# A nanobody against emfourin, side chain by side chain

The target is the protealysin inhibitor emfourin from Rhodococcus.

Target sequence: MKVSLGVHGGLAAALAVGRPPLCIDTDDLDDAAAAELGRLVDAAAGSAARASADAEPRPDETNYEITIDRQDRSTVIAATDTTAGDDFIRLRDWISAHGSQ

Starting nanobody, numbered sequentially rather than by an antibody scheme: QVQLVESGGGLVQAGGSLRLSCAASRRTGYIFEMAWFRQAPGKEREFVAKINFILGTTTYGDSVKGRFTISRDKGKNTVYLQMDSLKPEDTAVYYCAADVVTRTDDQYIYEDYWGQGTQVTVSS

A model of the two together, with the target as the first chain:
């Protein structure tokens, strides 16, 4: 399993700034770290499926995306500072602490 | 490359309605969000509305809240702008924009694409 975190200023941002994504491959992790990442991914993906579309982010708000790549499937979950739930934040922070560019 | 094709512009009387469409014709990544901007003669380009294609969340400019509705069809890579209660102040060229995320060999690229614009004219 490979996870990637992207951060970018969307279309209405005053400065369209992107950063290279942070990536983690579970093949590079020990078993305990890989299991923790798996739990965080499952929690964040489950919460994203329940995300409310009635939140209204600001036009210039920072966008976050997490891409989860498995052997034959890719999924993308997204958030902004306004829409991010606790499960998304935990996964984002974990990737930020362990990921490489 | 991604090309954006706007349609649905035209002339309408004040109080009337128009629906704009914008379709992404080719894609090597995925659409993260799409937006509408507008520019009237002699004015700076103004944000109208955006929709996140992953989340479905929407954001509106203050001048159009309650009158305009943005929506998407993910399967067609298409965004729509329903414009109701149109005013002469809404007269502008309306531009579609797309934020596209492309993957190449474990690299992620963020690119913005813009349409050529469609004229909306609201007469008194």
């Amino acid at each position: 399993m490979k996870v990637s975190l992207g951060v970018h200023g969307g279309l209405a941002a005053a400065l369209a700034v992107g950063r290279p994504p942070l990536c983690i491959d579970t093949d590079d992790l020990d078993d305990a770290a890989a299991a923790e990442l798996g739990r965080l991914v499952d929690a964040a993906a489950g919460s994203a499926a329940r995300a409310s579309a009635d939140a209204e982010p600001r036009p210039d708000e920072t966008n976050y995306e997490i891409t989860i790549d498995r052997q034959d499937r890719s999924t993308v979950i997204a958030a902004t500072d306004t829409t991010a739930g606790d499960d998304f934040i935990r996964l984002r922070d974990w990737i930020s602490a362990h990921g490489s560019q | 490359q991604v090309q954006l094709v706007e349609s649905g512009g035209g002339l309408v009387q004040a109080g009337g309605s128009l629906r704009l469409s914008c379709a992404a014709s080719r894609r090597t990544g995925y659409i993260f969000e799409m937006a509408w901007f507008r520019q009237a003669p002699g004015k700076e380009r103004e944000f109208v509305a955006k929709i996140n294609f992953i989340l479905g969340t929407t954001t509106y400019g203050d001048s159009v809240k309650g009158r305009f509705t943005i929506s998407r069809d993910k399967g067609k890579n298409t965004v729509y702008l329903q414009m109701d209660s149109l005013k002469p102040e809404d007269t502008a060229v309306y531009y579609c924009a797309a934020d596209v995320v492309t993957r190449t060999d474990d690299q992620y690229i963020y690119e913005d694409y813009w349409g050529q614009g469609t004229q909306v004219t609201v007469s008194s």

All structures and binding effects described here are computed predictions, and none has been measured.

## CDR1 and the face around target His8 and Leu11

Round 1 makes the replacement F32L in the starting design, which is the first template. Binder Phe32, in CDR1, rests against target His8, Asn63, Glu65 and Ala78. The variant is predicted to bind far worse, and it cannot be placed reliably on the target. Leucine is also hydrophobic, but it probably cannot cover these strand residues as a flat ring does.

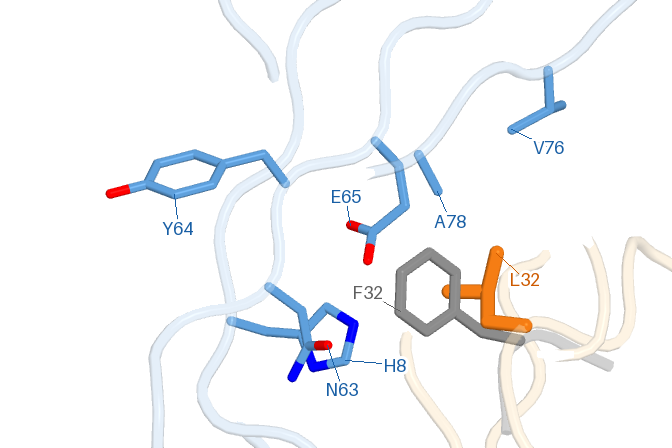
F32L beside target His8, Asn63, Glu65 and Ala78, with the old side chain in gray, the new one in orange and target residues in blue. The close-ups each come from a single predicted structure, whose polar contacts are dashed; the text follows the consensus of the predictions, so the two can differ.

Round 2 tries A35G, also in CDR1, where the alanine only grazes target Leu11. The replacement is predicted to be helpful and enters the template. Gly35 is just as marginal a neighbour of that leucine. Elsewhere, binder Lys50 loses a hydrogen bond to the backbone of target Arg58, and binder Asp112 loses its packing against target Leu11. These contacts do not explain the gain.

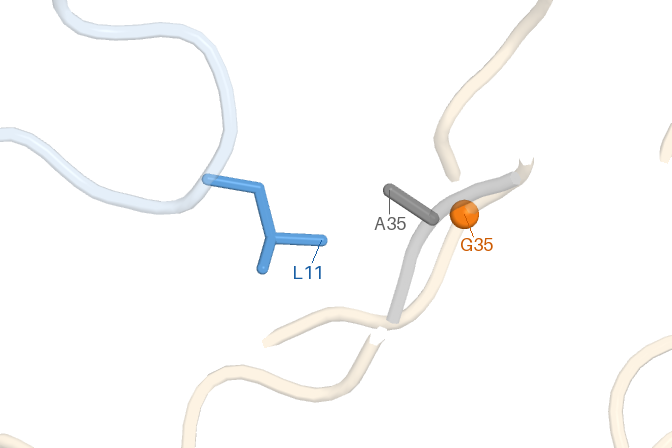
A35G beside target Leu11.

## CDR3 along the target's strands

Round 3 combines D106N and Y110F in CDR3. Binder Asp106 touches target Cys23. Binder Tyr110 lies against target His8, Gly18 and Glu65, and forms hydrogen bonds to Glu65 and the Val7 backbone. The pair is predicted to be very harmful, leaving no dependable bound structure. Phenylalanine lacks the hydrogen-bonding hydroxyl, which may matter, but a charge disappears at position 106 too, so neither replacement can be blamed alone.

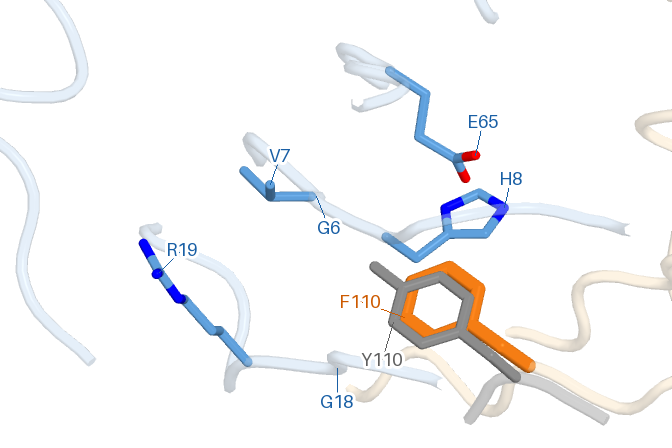
Y110F among target Val7, His8, Gly18 and Glu65.

Round 4 pairs Y108V with Y110A. Binder Tyr108 covers target Leu5, Gly6, Pro21 and Glu65, with hydrogen bonds to Thr67 and the Ser4 backbone, while binder Tyr110 has the contacts just described. Predicted binding is far worse, and the nanobody's position becomes uncertain. Removing both aromatic rings probably strips away too much contact surface, though their separate shares are unknown.

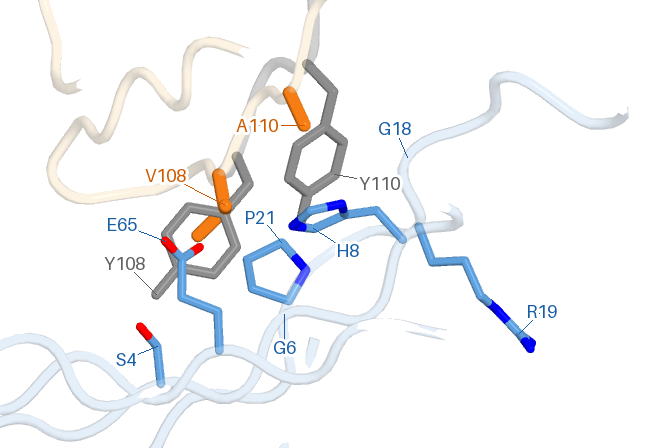
Y108V and Y110A near target Ser4, Gly6, His8, Pro21 and Glu65.

Round 5 makes Y108L alone, changing the tyrosine that reaches across target Gly6, Pro21, Glu65 and Thr67. The replacement is predicted to be very harmful in this template. No trustworthy complex emerges to show the leucine's contacts. The lost ring and hydrogen bonds may be support that this particular template cannot spare.

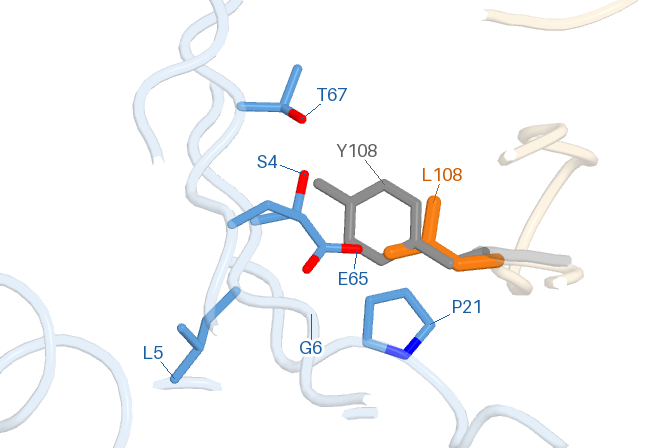
Y108L near target Ser4, Gly6, Pro21, Glu65 and Thr67.

## CDR2 and CDR1 around target Ala78

Round 6 introduces L55G in CDR2, removing a side chain that leans on target Ala78 and Ala79. The variant is predicted to bind better and becomes the template. Gly55 makes no lasting contact, but binder Ile54 now also reaches target Ile77, while binder Phe47 leaves target Ala12. A more flexible backbone may let the neighbouring isoleucine settle against the strand.

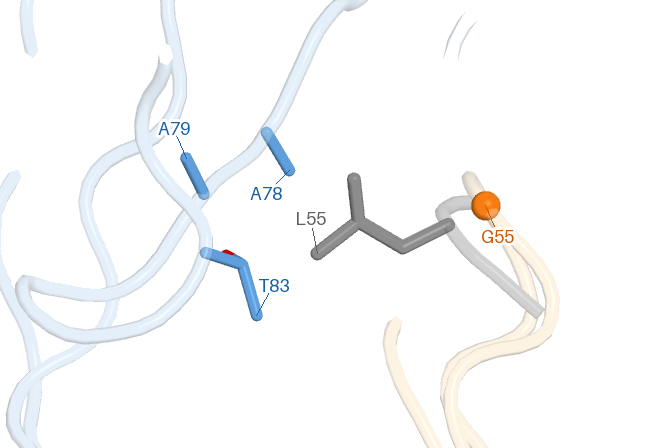
L55G beside target Ala78, Ala79 and Thr83.

Round 7 tests F32I, where the template's phenylalanine touches target His8, Asn63 and Ala78. Binding is predicted to be far worse, with no well-defined arrangement of the two proteins. Together with the leucine result, this suggests that a branched aliphatic group is a poor substitute for the ring's shape.

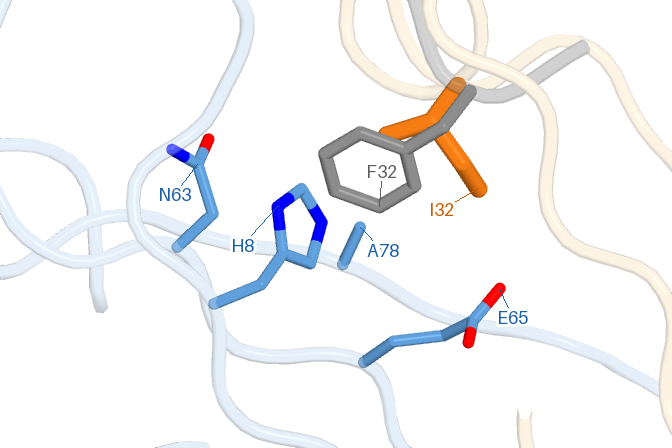
F32I among target His8, Asn63, Glu65 and Ala78.

## The flanks near target Asp69, Pro21 and Thr83

Round 8 makes R103G in CDR3. Binder Arg103 lies along target Thr67 and forms a salt bridge with target Asp69. The replacement is predicted to be very harmful, and the modelled complex is too uncertain to yield new contacts. Loss of the charge pair is a likely cause, and glycine may also loosen the loop.

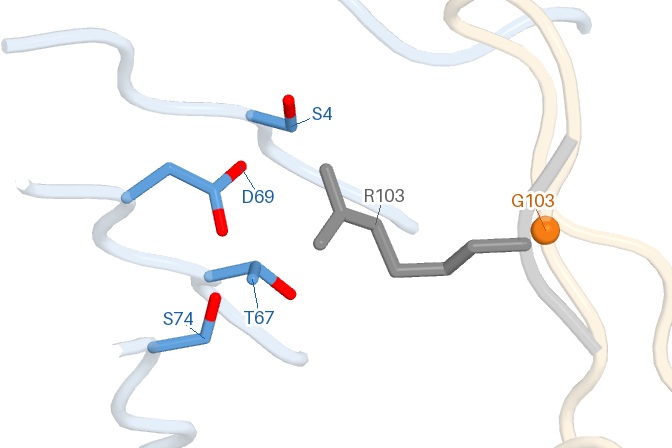
R103G, laid onto the template's pose, near target Ser4, Thr67, Asp69 and Ser74.

Round 9 combines G55Q with Y108L. Binder Gly55 has no stable partner, while binder Tyr108 touches target Ser4, Gly6, Pro21 and Glu65 and hydrogen-bonds to Thr67. The pair is predicted to be helpful, and both replacements join the template.

Gln55 rests on target Ala79 and hydrogen-bonds to both the backbone and side chain of target Thr83. Binder Thr57 gains contact with that threonine, and binder Thr59 with target Glu56. Leu108 keeps only target Pro21. Since Y108L alone is predicted to be very harmful in round 5, the glutamine plausibly supplies the gain. The templates differ, however, and no variant isolates G55Q.

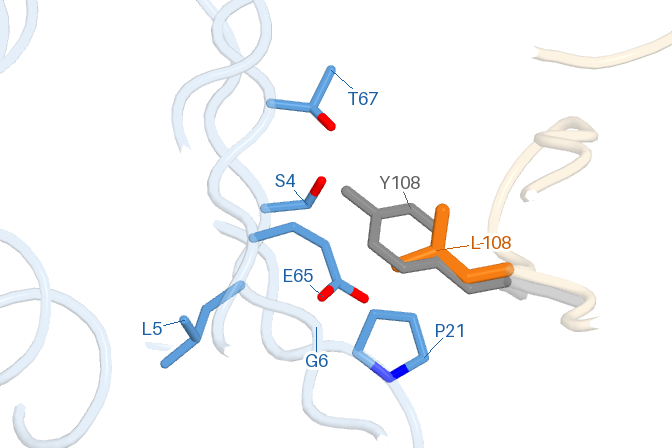
Y108L with target Ser4, Leu5, Gly6, Pro21, Glu65 and Thr67.

## The strand surface at target Asn63 and Val76

Round 10 tries F32W, enlarging the ring that sits on target His8, Asn63 and Ala78. The variant is predicted to bind worse. Trp32 keeps those partners, adds target Tyr64 and Glu65, and hydrogen-bonds to Asn63. Among other shifts, binder Gln55 loses its bond to the target Thr83 backbone, and binder Tyr110 its bond to target Glu65. The larger ring seems to gain contacts at the expense of others.

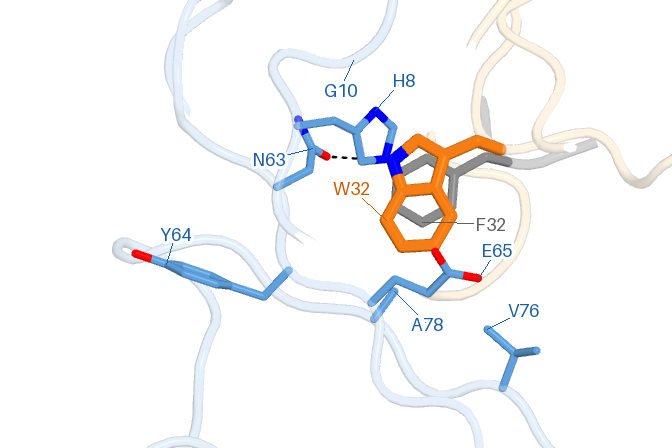
F32W among target His8, Asn63, Tyr64, Glu65 and Ala78.

Round 11 makes I54L in CDR2, where isoleucine spans target Val76, Ile77 and Ala78. This replacement is predicted to be very harmful. Leu54 no longer reaches Ile77. Binder Gln55 gains contact with target Ala78 but loses its bond to the target Thr83 backbone, and binder Thr57 also parts from Thr83. Moving the side chain's branch point probably changes how the loop sits.

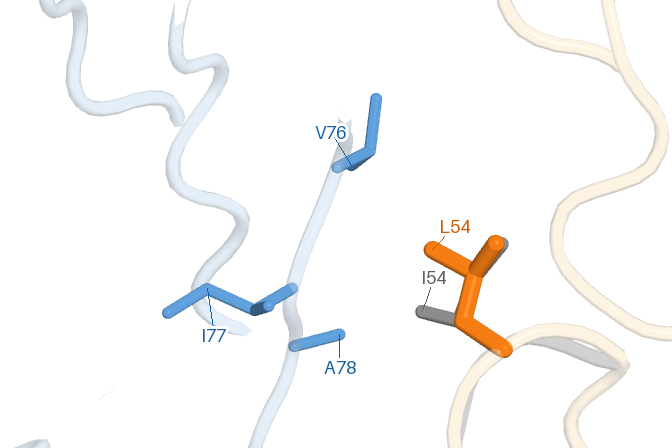
I54L against target Val76, Ile77 and Ala78.

Round 12 tests F32Y, adding a hydroxyl to the ring that meets target His8, Asn63 and Ala78. Predicted binding is far worse. Tyr32 retains these contacts and hydrogen-bonds to Asn63, while binder Gln55 loses its bond to the target Thr83 backbone. Burying the hydroxyl may cost more than its bond repays, but the contacts hardly account for so large a drop.

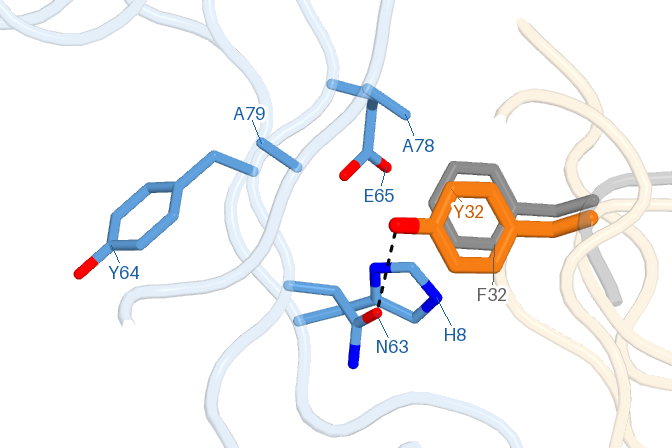
F32Y among target His8, Asn63, Glu65 and Ala78.

## CDR3 near target Glu65 and Pro21

Round 13 introduces Y110N. The template's tyrosine lies on target His8 and Glu65 and hydrogen-bonds to the latter. The replacement is predicted to be harmful. Asn110 touches only His8, binder Asp99 loses its hydrogen bond to that histidine, and binder Leu108 leaves target Pro21. New bonds from binder Tyr30 to target Glu65 and from binder Arg103 to target Ser4 apparently do not compensate. Asparagine is probably too short to do the tyrosine's job.

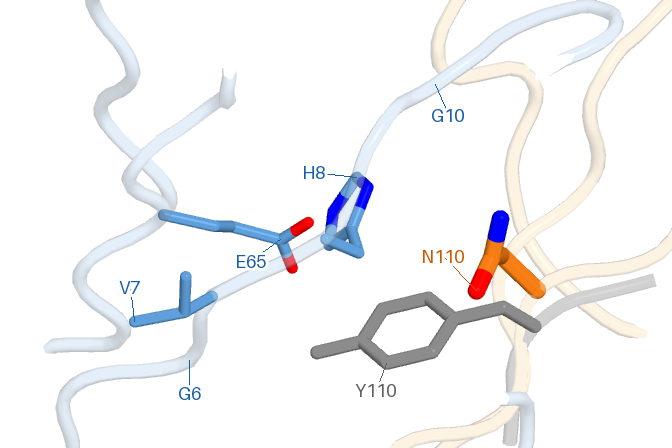
Y110N near target Val7, His8 and Glu65.

Round 14 makes D106T at a residue that now only brushes target Pro21. The replacement is predicted to be harmless but brings no clear gain, so the template keeps Asp106. Threonine skims target Pro20 and Pro21, suggesting that neither side chain contributes much here.

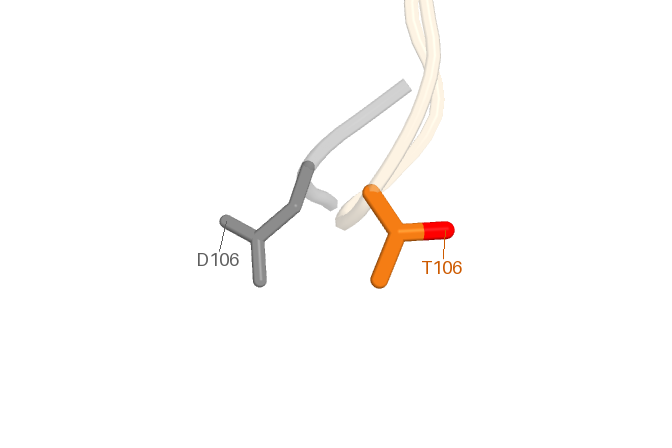
D106T, with no target residue close enough to be drawn.

## The loop bearing target Leu11

Round 15 tries D112E, lengthening a CDR3 side chain that scarcely reaches target Gly10 and Leu11. Predicted binding is about the same, and the template is unchanged. Glu112 makes fuller contact with Leu11, but an acidic side chain probably gains little from a nonpolar partner.

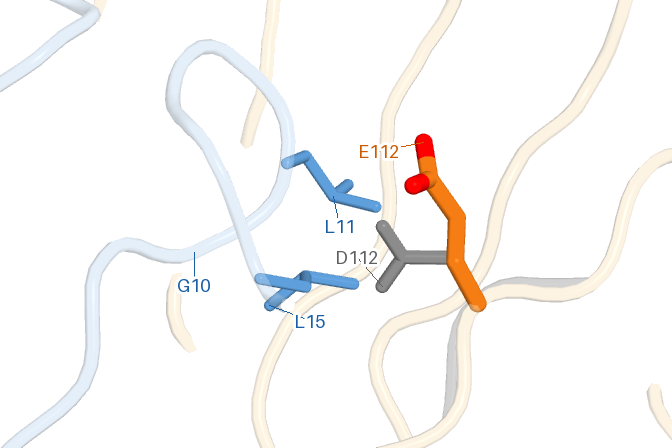
D112E near target Gly10, Leu11 and Leu15.

Round 16 makes E33Y in CDR1. Binder Glu33 lies against target Leu11 and hydrogen-bonds to its backbone. The variant is predicted to bind far worse. Tyr33 touches target Gly10, Leu11 and Asn63, exchanging the backbone bond for one to Asn63. Binder Gln55 loses its bond to the target Thr83 backbone, and binder Thr59 leaves target Glu56. Glutamate probably anchors the loop in a way the bulky ring cannot.

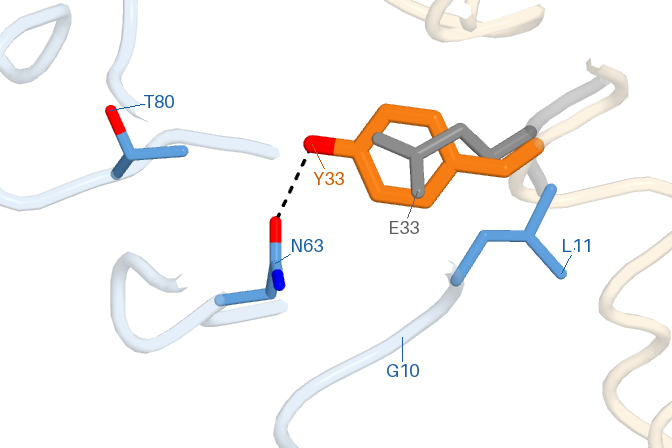
E33Y among target Gly10, Leu11, Asn63 and Thr80.

## The whole interface

The best design is the template from round 9, carrying A35G, L55Q and Y108L relative to the start. It is predicted to bind far better than the starting nanobody, and its interface is modelled with confidence.

Final sequence: QVQLVESGGGLVQAGGSLRLSCAASRRTGYIFEMGWFRQAPGKEREFVAKINFIQGTTTYGDSVKGRFTISRDKGKNTVYLQMDSLKPEDTAVYYCAADVVTRTDDQLIYEDYWGQGTQVTVSS

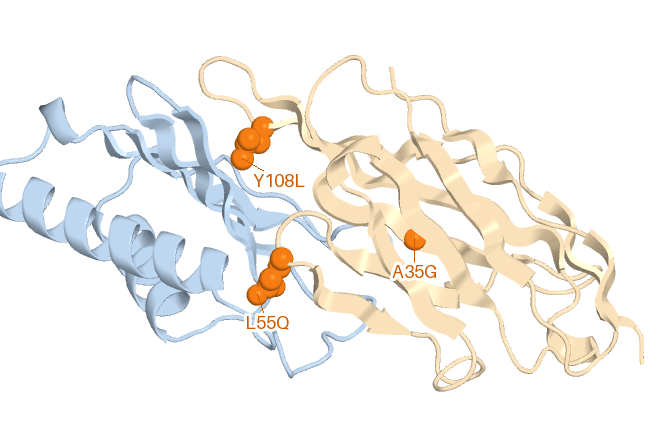
The final complex, with the target in pale blue, the binder in pale orange and the side chains that differ from the start as orange spheres.

The predictions favor a close fit to emfourin's strands: phenylalanine at binder position 32 over target His8, Asn63 and Ala78, isoleucine at 54 along target Val76 to Ala78, and tyrosine at 110 reaching target Glu65. They also favor specific polar anchors, with glutamate at 33 for the target Leu11 backbone and arginine at 103 for target Asp69. Glycine is preferred to alanine at 35. Glutamine at 55, bonded to target Thr83, is favored together with leucine at 108, while positions 106 and 112 tolerate the modest single replacements tried.

The predictions argue against aliphatic or larger aromatic residues at 32, leucine at 54, tyrosine at 33, and shortening 103 or 110. Shrinking Tyr108 is risky without accompanying changes in CDR2. Added contact is no guarantee of better predicted binding, especially when it displaces an existing hydrogen bond.